Designing a nanobody against ribonuclease VapC

Ribonuclease VapC from Cyanophyceae presents a largely helical site where carboxylates and amides lie among nonpolar side chains. Covering nonpolar surface is favorable, but stripping water from its polar neighbors is costly, and a binder here must reconcile the two. Every structure and every effect on binding described below is a computed prediction, not a measurement.

Target sequence: MSYLLDTNILTAILKKNEQITNKLEEVDFIGQEVFISRIAYYESKRGLIYANATRQLSELNEVCTNYKILFLDNLEIFERACEIHLDLKRRGNRLEDADILIAATAIAHGLILVSHDSDMQRVPGISLEDWLQTES

Starting nanobody: EVQLVESGGGLVQAGGSLGLSCSASGLTVTLNTMGWYRQAPGKQREFVARIFLVSTAKYADTVKGRFTISRDNAKNTVYLQMNSLKPEDTAVYYCSSRRRSGPEYWGQGTLVTVSS

Predicted starting complex, target first:
Amino acid sequence: MSYLLDTNILTAILKKNEQITNKLEEVDFIGQEVFISRIAYYESKRGLIYANATRQLSELNEVCTNYKILFLDNLEIFERACEIHLDLKRRGNRLEDADILIAATAIAHGLILVSHDSDMQRVPGISLEDWLQTES
Amino acid sequence: EVQLVESGGGLVQAGGSLGLSCSASGLTVTLNTMGWYRQAPGKQREFVARIFLVSTAKYADTVKGRFTISRDNAKNTVYLQMNSLKPEDTAVYYCSSRRRSGPEYWGQGTLVTVSS
């Protein structure tokens, strides 16, 4: 299994959320791959710069060194993004372009998107996990 | 060649403090789960502390609140600060490194003796 982390999961890592860091350690131990979209990096970094969060900027760099980065570097990602946008528009639903591109990256690469954003469930063909959900 | 070299062990009175260091070469401490384990005579090696991504740390229940694991990324070194030491903390302390799907590495150990 291989995973793509959404922006809200990166935020949880930087906040030292124990549930997320435990899951990442488990995934690492069993040899499963974790990817980060360059878009999620951008969204995380711009917020940290605005907040002058120097420690968390350094920690974001550490996270991105630990995992492989996926870029918007092939046509299939954009073909998926266009299909997602059309489907959502026809159903009266909206996602921001960044979310559509992150979801398209996951679909194009056959990855499980890890996100706490329930709106991602609306994306057709998405494989989605929420590592911040509590069992109850 | 991966090497983990522990230092800082010694004799200390109960209630005292001691700091251990683990200098790593051939690996990068920020890319591994780094840990401390200990082995008392006649006992199995037991978990003490580990440090993972963004300095997230975990501890054995027996040392929580007394021990602190940390790292210095520039020096490629992991530390274990041991406070409020008890005679039952007496053991050989080992530094460990676990890679994702790679092998586990161990240092040679450093002896900590806590006298009553």
């Amino acid at each position: 299994m291989s995973y793509l982390l959404d922006t809200n999961i990166l935020t949880a890592i930087l906040k030292k959320n124990e549930q997320i860091t435990n899951k990442l350690e488990e995934v690492d131990f069993i040899g499963q791959e974790v990817f980060i979209s360059r878009i999620a990096y951008y969204e995380s970094k711009r917020g940290l710069i605005y907040a002058n969060a120097t420690r968390q900027l350094s920690e974001l760099n550490e996270v991105c060194t630990n995992y492989k980065i996926l870029f918007l570097d092939n046509l299939e990602i954009f073909e998926r993004a266009c299909e997602i946008h059309l489907d959502l528009k026809r159903r009266g639903n909206r996602l921001e372009d960044a979310d559509i591109l992150i979801a398209a990256t996951a679909i194009a690469h056959g990855l499980i998107l890890v996100s706490h954003d329930s709106d991602m469930q609306r994306v057709p063909g998405i494989s989605l996990e929420d590592w911040l959900q509590t069992e109850s | 060649e991966v090497q983990l070299v522990e230092s800082g062990g010694g004799l200390v009175q109960a209630g005292g403090s001691l700091g251990l260091s683990c200098s790593a070469s051939g690996l990068t401490v920020t890319l591994n789960t780094m840990g401390w384990y200990r082995q008392a005579p006649g006992k199995q090696r037991e978990f003490v502390a580990r440090i993972f991504l963004v300095s997230t740390a975990k501890y054995a229940d027996t040392v929580k609140g007394r021990f602190t694991i940390s790292r210095d990324n520039a020096k490629n070194t992991v530390y274990l600060q041991m406070n409020s030491l008890k005679p039952e903390d007496t053991a050989v302390y080992y530094c460990s490194s676990r890679r994702r799907s790679g092998p586990e590495y161990w240092g040679q150990g450093t002896l900590v003796t806590v006298s009553s």

Numbering runs sequentially along each chain and follows no antibody scheme. All replacements are in the binder, and each mutant is made from, and compared with, the best design so far.

1. What does R to Q at position 98, in CDR3, do? Prediction: It weakens binding. The arginine rests against target F29, whereas glutamine finds no lasting partner. The shorter, neutral side chain probably covers the aromatic ring less well.

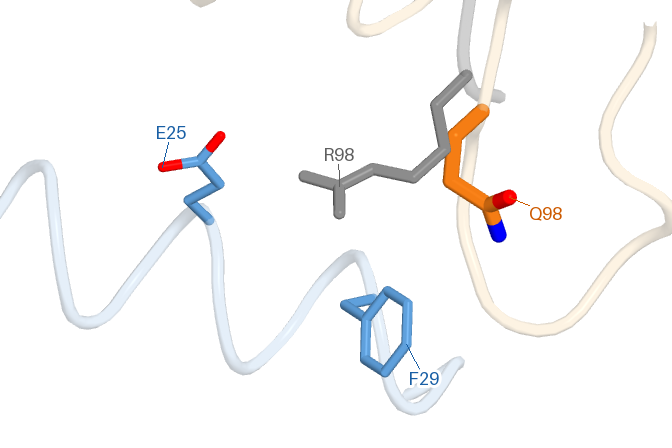
R to Q at position 98, with the old side chain in gray, the new one in orange, and target E25 and F29 in blue. Each close-up shows one of several predicted models, with close polar atoms joined by dashes; a bond that most other predictions lack is treated as absent in the text.

2. How does F to L at position 52, in CDR2, fare? Prediction: Binding is expected to weaken greatly. Phenylalanine lies against target L24 and E25, and with leucine the nanobody cannot be placed reliably. Both are nonpolar, so the ring's size or flatness may be what counts.

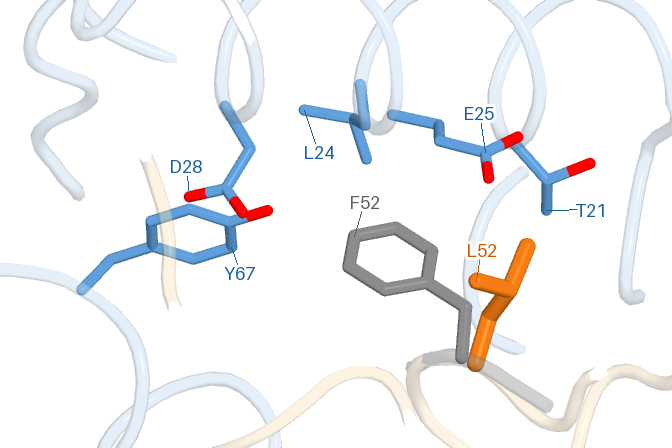
F to L at position 52, with target T21, L24, E25, D28 and Y67.

3. What follows from T to I at position 33, in CDR1? Prediction: The replacement is predicted to strengthen binding and is carried forward. Threonine only grazes target E25, while isoleucine sits against target D28, which also gains a salt bridge from binder R99. Binder T56 reaches target K16, though binder F52, V54 and R100 each lose some packing. The larger side chain may help seat the loops around D28.

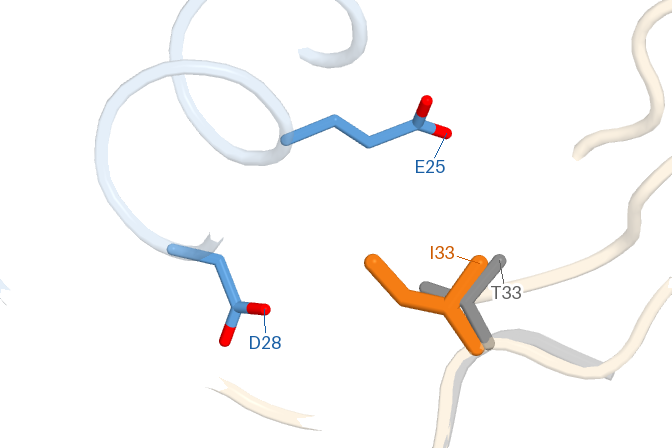
T to I at position 33, with target E25 and D28.

4. What about S to N at position 55, in CDR2, with R to N at position 99, in CDR3? Prediction: Together they weaken binding sharply. Either residue at 55 merely brushes target E62. Binder R99 forms a salt bridge with target D28 and hydrogen bonds to the backbone and side chain of target N66, all of which asparagine gives up. That loss is the likelier cause, even though binder R100 takes over a bridge to D28, but neither replacement is tested alone.

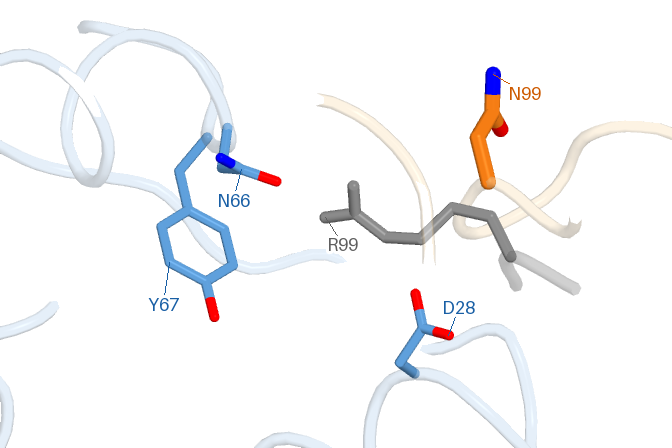
R to N at position 99, with target D28, N66 and Y67.

5. How does L to F at position 31, in CDR1, combine with R to Y at position 99? Prediction: This mutant binds more weakly. Phenylalanine keeps leucine's contacts with target T65 and N66, but tyrosine retains none of arginine's links to target D28 and N66. The backbone hydrogen bond from binder T30 to N66 also disappears. Either replacement could contribute.

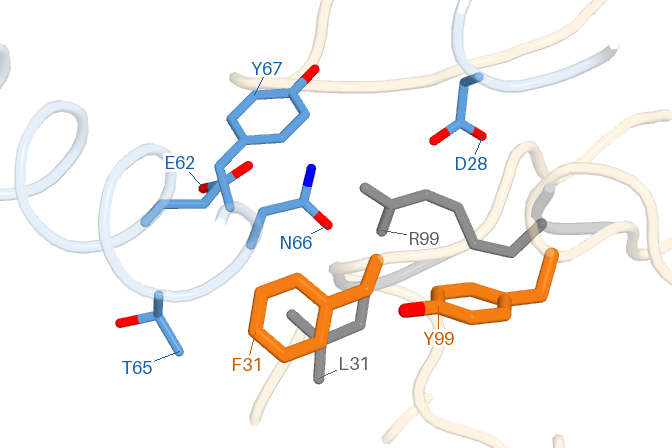
L to F at position 31 and R to Y at position 99, with target D28, E62, T65, N66 and Y67.

6. What happens with L to V at position 31 plus K to E at position 58, in CDR2? Prediction: Binding becomes much weaker, and no dependable complex emerges. Binder K58 ordinarily hydrogen bonds to target T21 and N22 and pairs with target E25, which a glutamate would plausibly repel. Valine also has less reach toward target T65 and N66, so the effects cannot be separated.

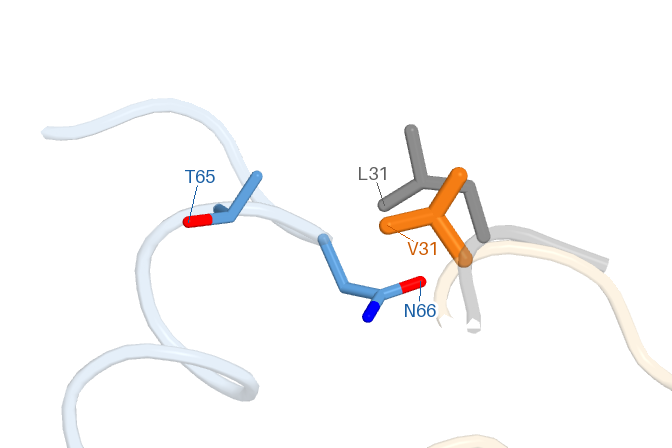
L to V at position 31, laid onto the earlier design's pose, with target T65 and N66.

7. What is the effect of R to I at position 98? Prediction: A large loss of binding is expected. Arginine leans on target F29, and the isoleucine mutant has no trustworthy placement. Together with the glutamine result, this suggests that the ring suits a long, cationic partner and that nonpolar bulk is no substitute.

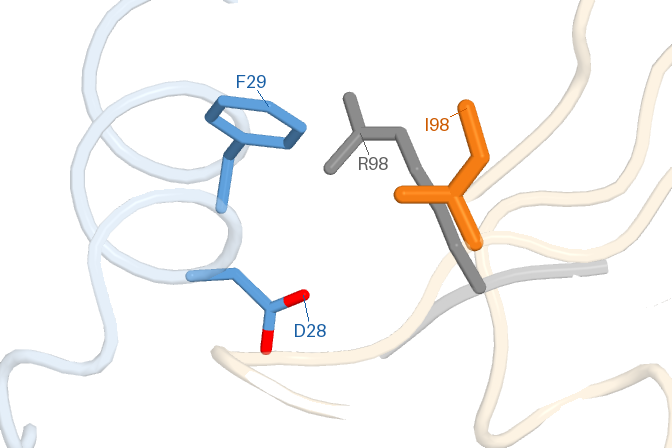
R to I at position 98, with target D28 and F29.

8. What comes of T to I at position 30, in CDR1? Prediction: It weakens binding severely. Binder T30 hydrogen bonds to target N66 through its backbone, which isoleucine could in principle also do, yet the mutant's position on the target is uncertain. The contacts do not explain this result.

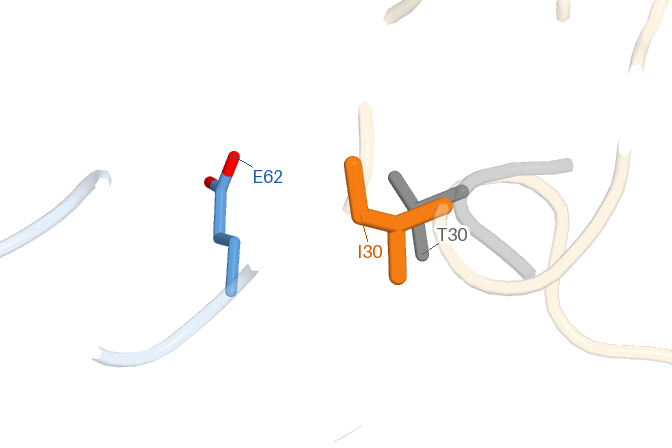
T to I at position 30, with target E62.

9. How does the design respond to I to Y at position 33? Prediction: Binding weakens, so isoleucine stays. Tyrosine touches more of the target, adding E25, F29 and a hydrogen bond to D28. However, binder R99 loses its salt bridge to D28, and binder L31 and T56 slip off target N66 and K16, respectively. The ring seems to make its contacts at the expense of others.

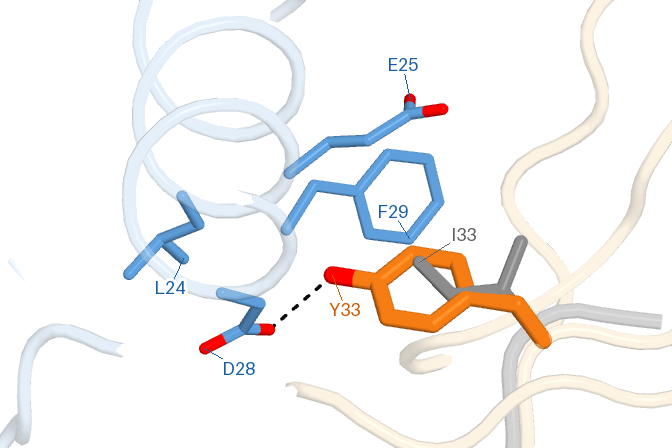
I to Y at position 33, with target L24, E25, D28 and F29.

10. What results from L to I at position 31 with L to F at position 53, in CDR2? Prediction: The pair weakens binding greatly and leaves the complex poorly defined. Binder L53 nestles among target I13, V63, N66 and Y67, where a rigid ring may not fit. Isoleucine's branching near the backbone could also disturb the contact with target T65 and N66.

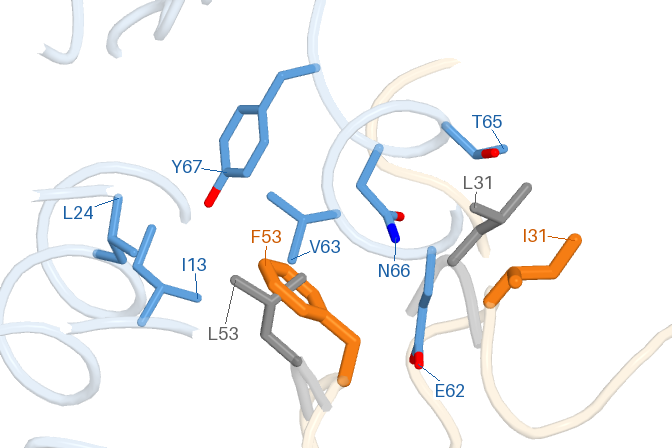
L to I at position 31 and L to F at position 53, with target I13, L24, V63, T65, N66 and Y67.

11. What does R to H at position 100, in CDR3, do? Prediction: Binding is about unchanged, and arginine is kept. Both residues hydrogen bond to target D28 through their backbone. Histidine gives up a hydrogen bond to the backbone of target N66 but adds one to D28 and rests against it, apparently an even trade.

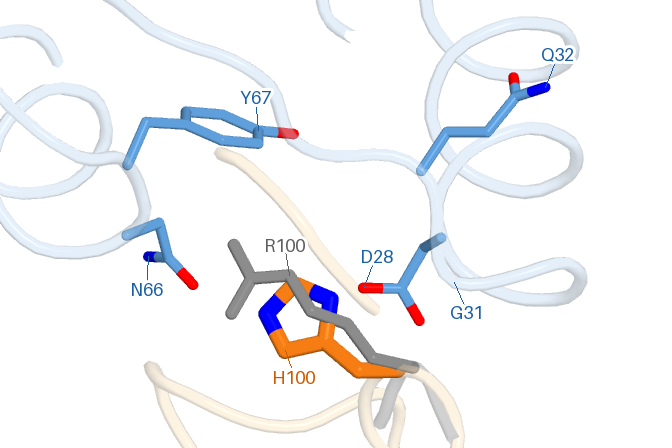
R to H at position 100, with target D28, G31, Q32, N66 and Y67.

12. What about A to V at position 57, in CDR2, with R to Y at position 99? Prediction: Weaker binding is expected. Neither residue at 57 holds a contact with the target, while tyrosine again forfeits the bonds to target D28 and N66. Binder R100 picks up a salt bridge to D28, seemingly too little to compensate. Suspicion falls on position 99, although it never changes alone.

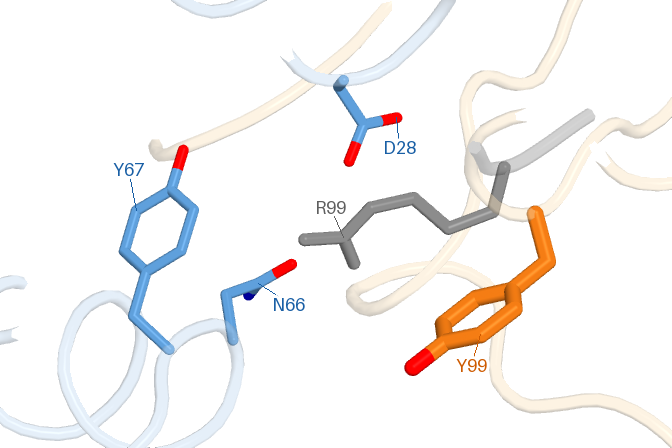
R to Y at position 99, with target D28, N66 and Y67.

13. How does L to F at position 31 fare by itself? Prediction: It weakens binding substantially. Leucine lies across target T65 and N66, and with phenylalanine no convincing arrangement is found. The ring may be too bulky, though it is accommodated in mutant 5, and the contacts do not explain why that double replacement suffers less.

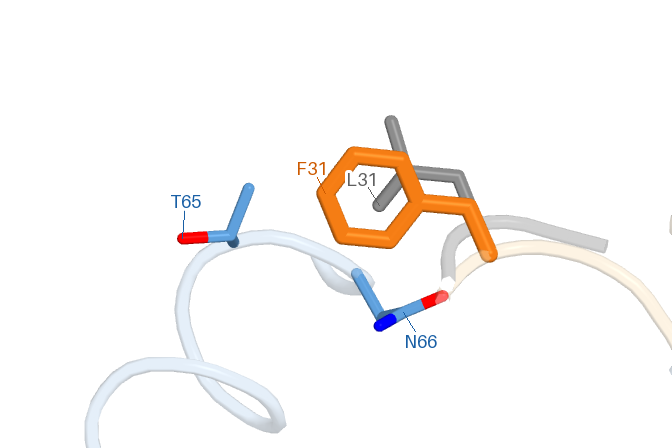
L to F at position 31, with target T65 and N66.

14. What follows from R to N at position 50, in CDR2, with S to Y at position 101, in CDR3? Prediction: Binding falls steeply, and the mutant cannot be positioned with confidence. Asparagine lacks the charge for arginine's salt bridge to target E25. Tyrosine adds bulk where serine only skims target D28 and G31. Either change might be responsible.

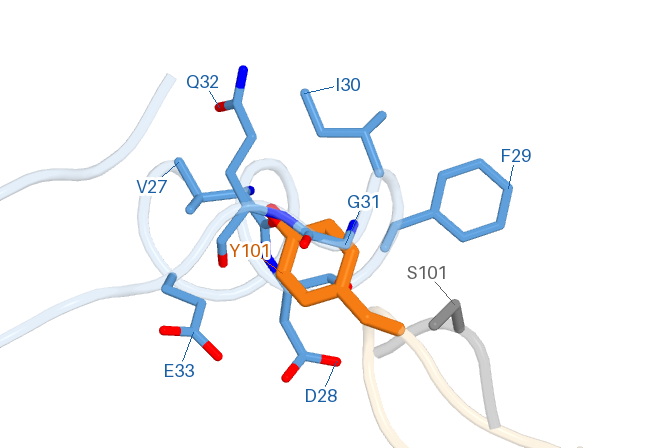
S to Y at position 101, laid onto the earlier design's pose, with target V27 through E33.

15. What happens when F to L at position 52 joins T to G at position 56, both in CDR2? Prediction: The mutant binds far more weakly, with no reliable pose. Glycine removes the side chain that meets target K16 and T21. Binder F52 has only glancing contact with target E25, E62, N66 and Y67 at this stage, but mutant 2 suggests that leucine could account for much of the loss.

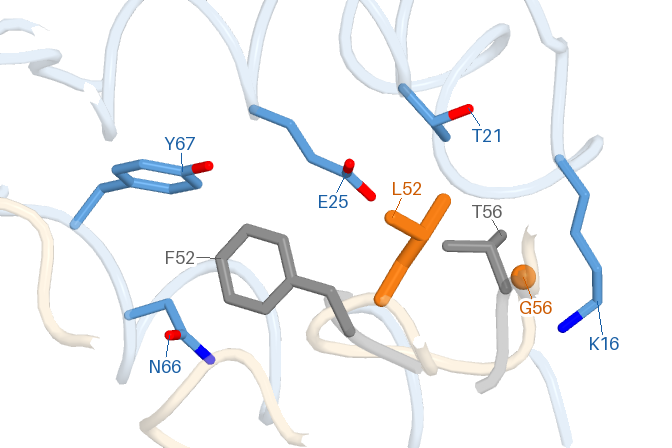
F to L at position 52 and T to G at position 56, laid onto the earlier design's pose, with target K16, T21, E25, N66 and Y67.

16. How does L to T at position 31 combine with F to W at position 52? Prediction: The pair is predicted to strengthen binding, and both replacements are kept. Threonine preserves the contacts with target T65 and N66. Where phenylalanine hardly reaches the surface, tryptophan presses against target L24, E25, D28 and Y67 and hydrogen bonds to N66. Binder L53 shifts from target I13 to L24, and binder R100 trades its bond to N66 for packing against D28. The broad indole with its NH donor plausibly suits this mixed surface, but its share of the gain is not isolated.

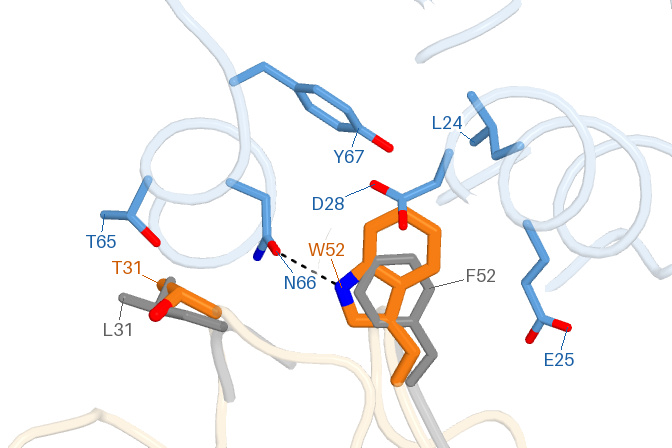
L to T at position 31 and F to W at position 52, with target L24, E25, D28, T65, N66 and Y67.

Mutant 16 is the best design overall, carrying L to T at position 31, T to I at position 33 and F to W at position 52. It is predicted to bind far more strongly than the starting nanobody, and its interface is modelled with confidence.

Final nanobody: EVQLVESGGGLVQAGGSLGLSCSASGLTVTTNIMGWYRQAPGKQREFVARIWLVSTAKYADTVKGRFTISRDNAKNTVYLQMNSLKPEDTAVYYCSSRRRSGPEYWGQGTLVTVSS

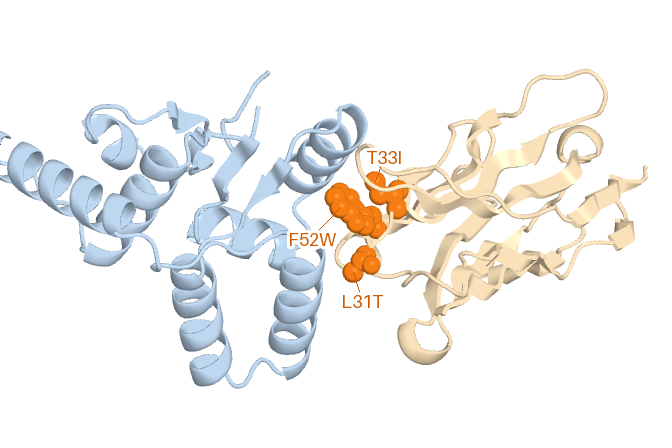
The final complex, with the target in pale blue, the binder in pale orange and the side chains that differ from the start as orange spheres.

The predictions favor a closely packed center. On the binder, that means isoleucine at 33 against target D28, leucine at 53 against target L24, N66 and Y67, and tryptophan at 52, accompanied by threonine at 31, spanning the region from target L24 to Y67. Backbone hydrogen bonds tie binder T30 to target N66 and binder V54 to target K16 and E62.

Around this center they favor long, positive side chains: binder R50 and K58 for target E25, framework R71 for target E62, binder R99 for target D28 and N66, and binder R98 for target F29. Position 100 accepts histidine about as well as arginine. The predictions argue against leucine at 52, isoleucine at 30, the aromatic residues tried at 31 and 33, and giving up R98. Removing the positive charge at 50, 58 or 99 also looks unfavorable, although that evidence comes only from paired replacements.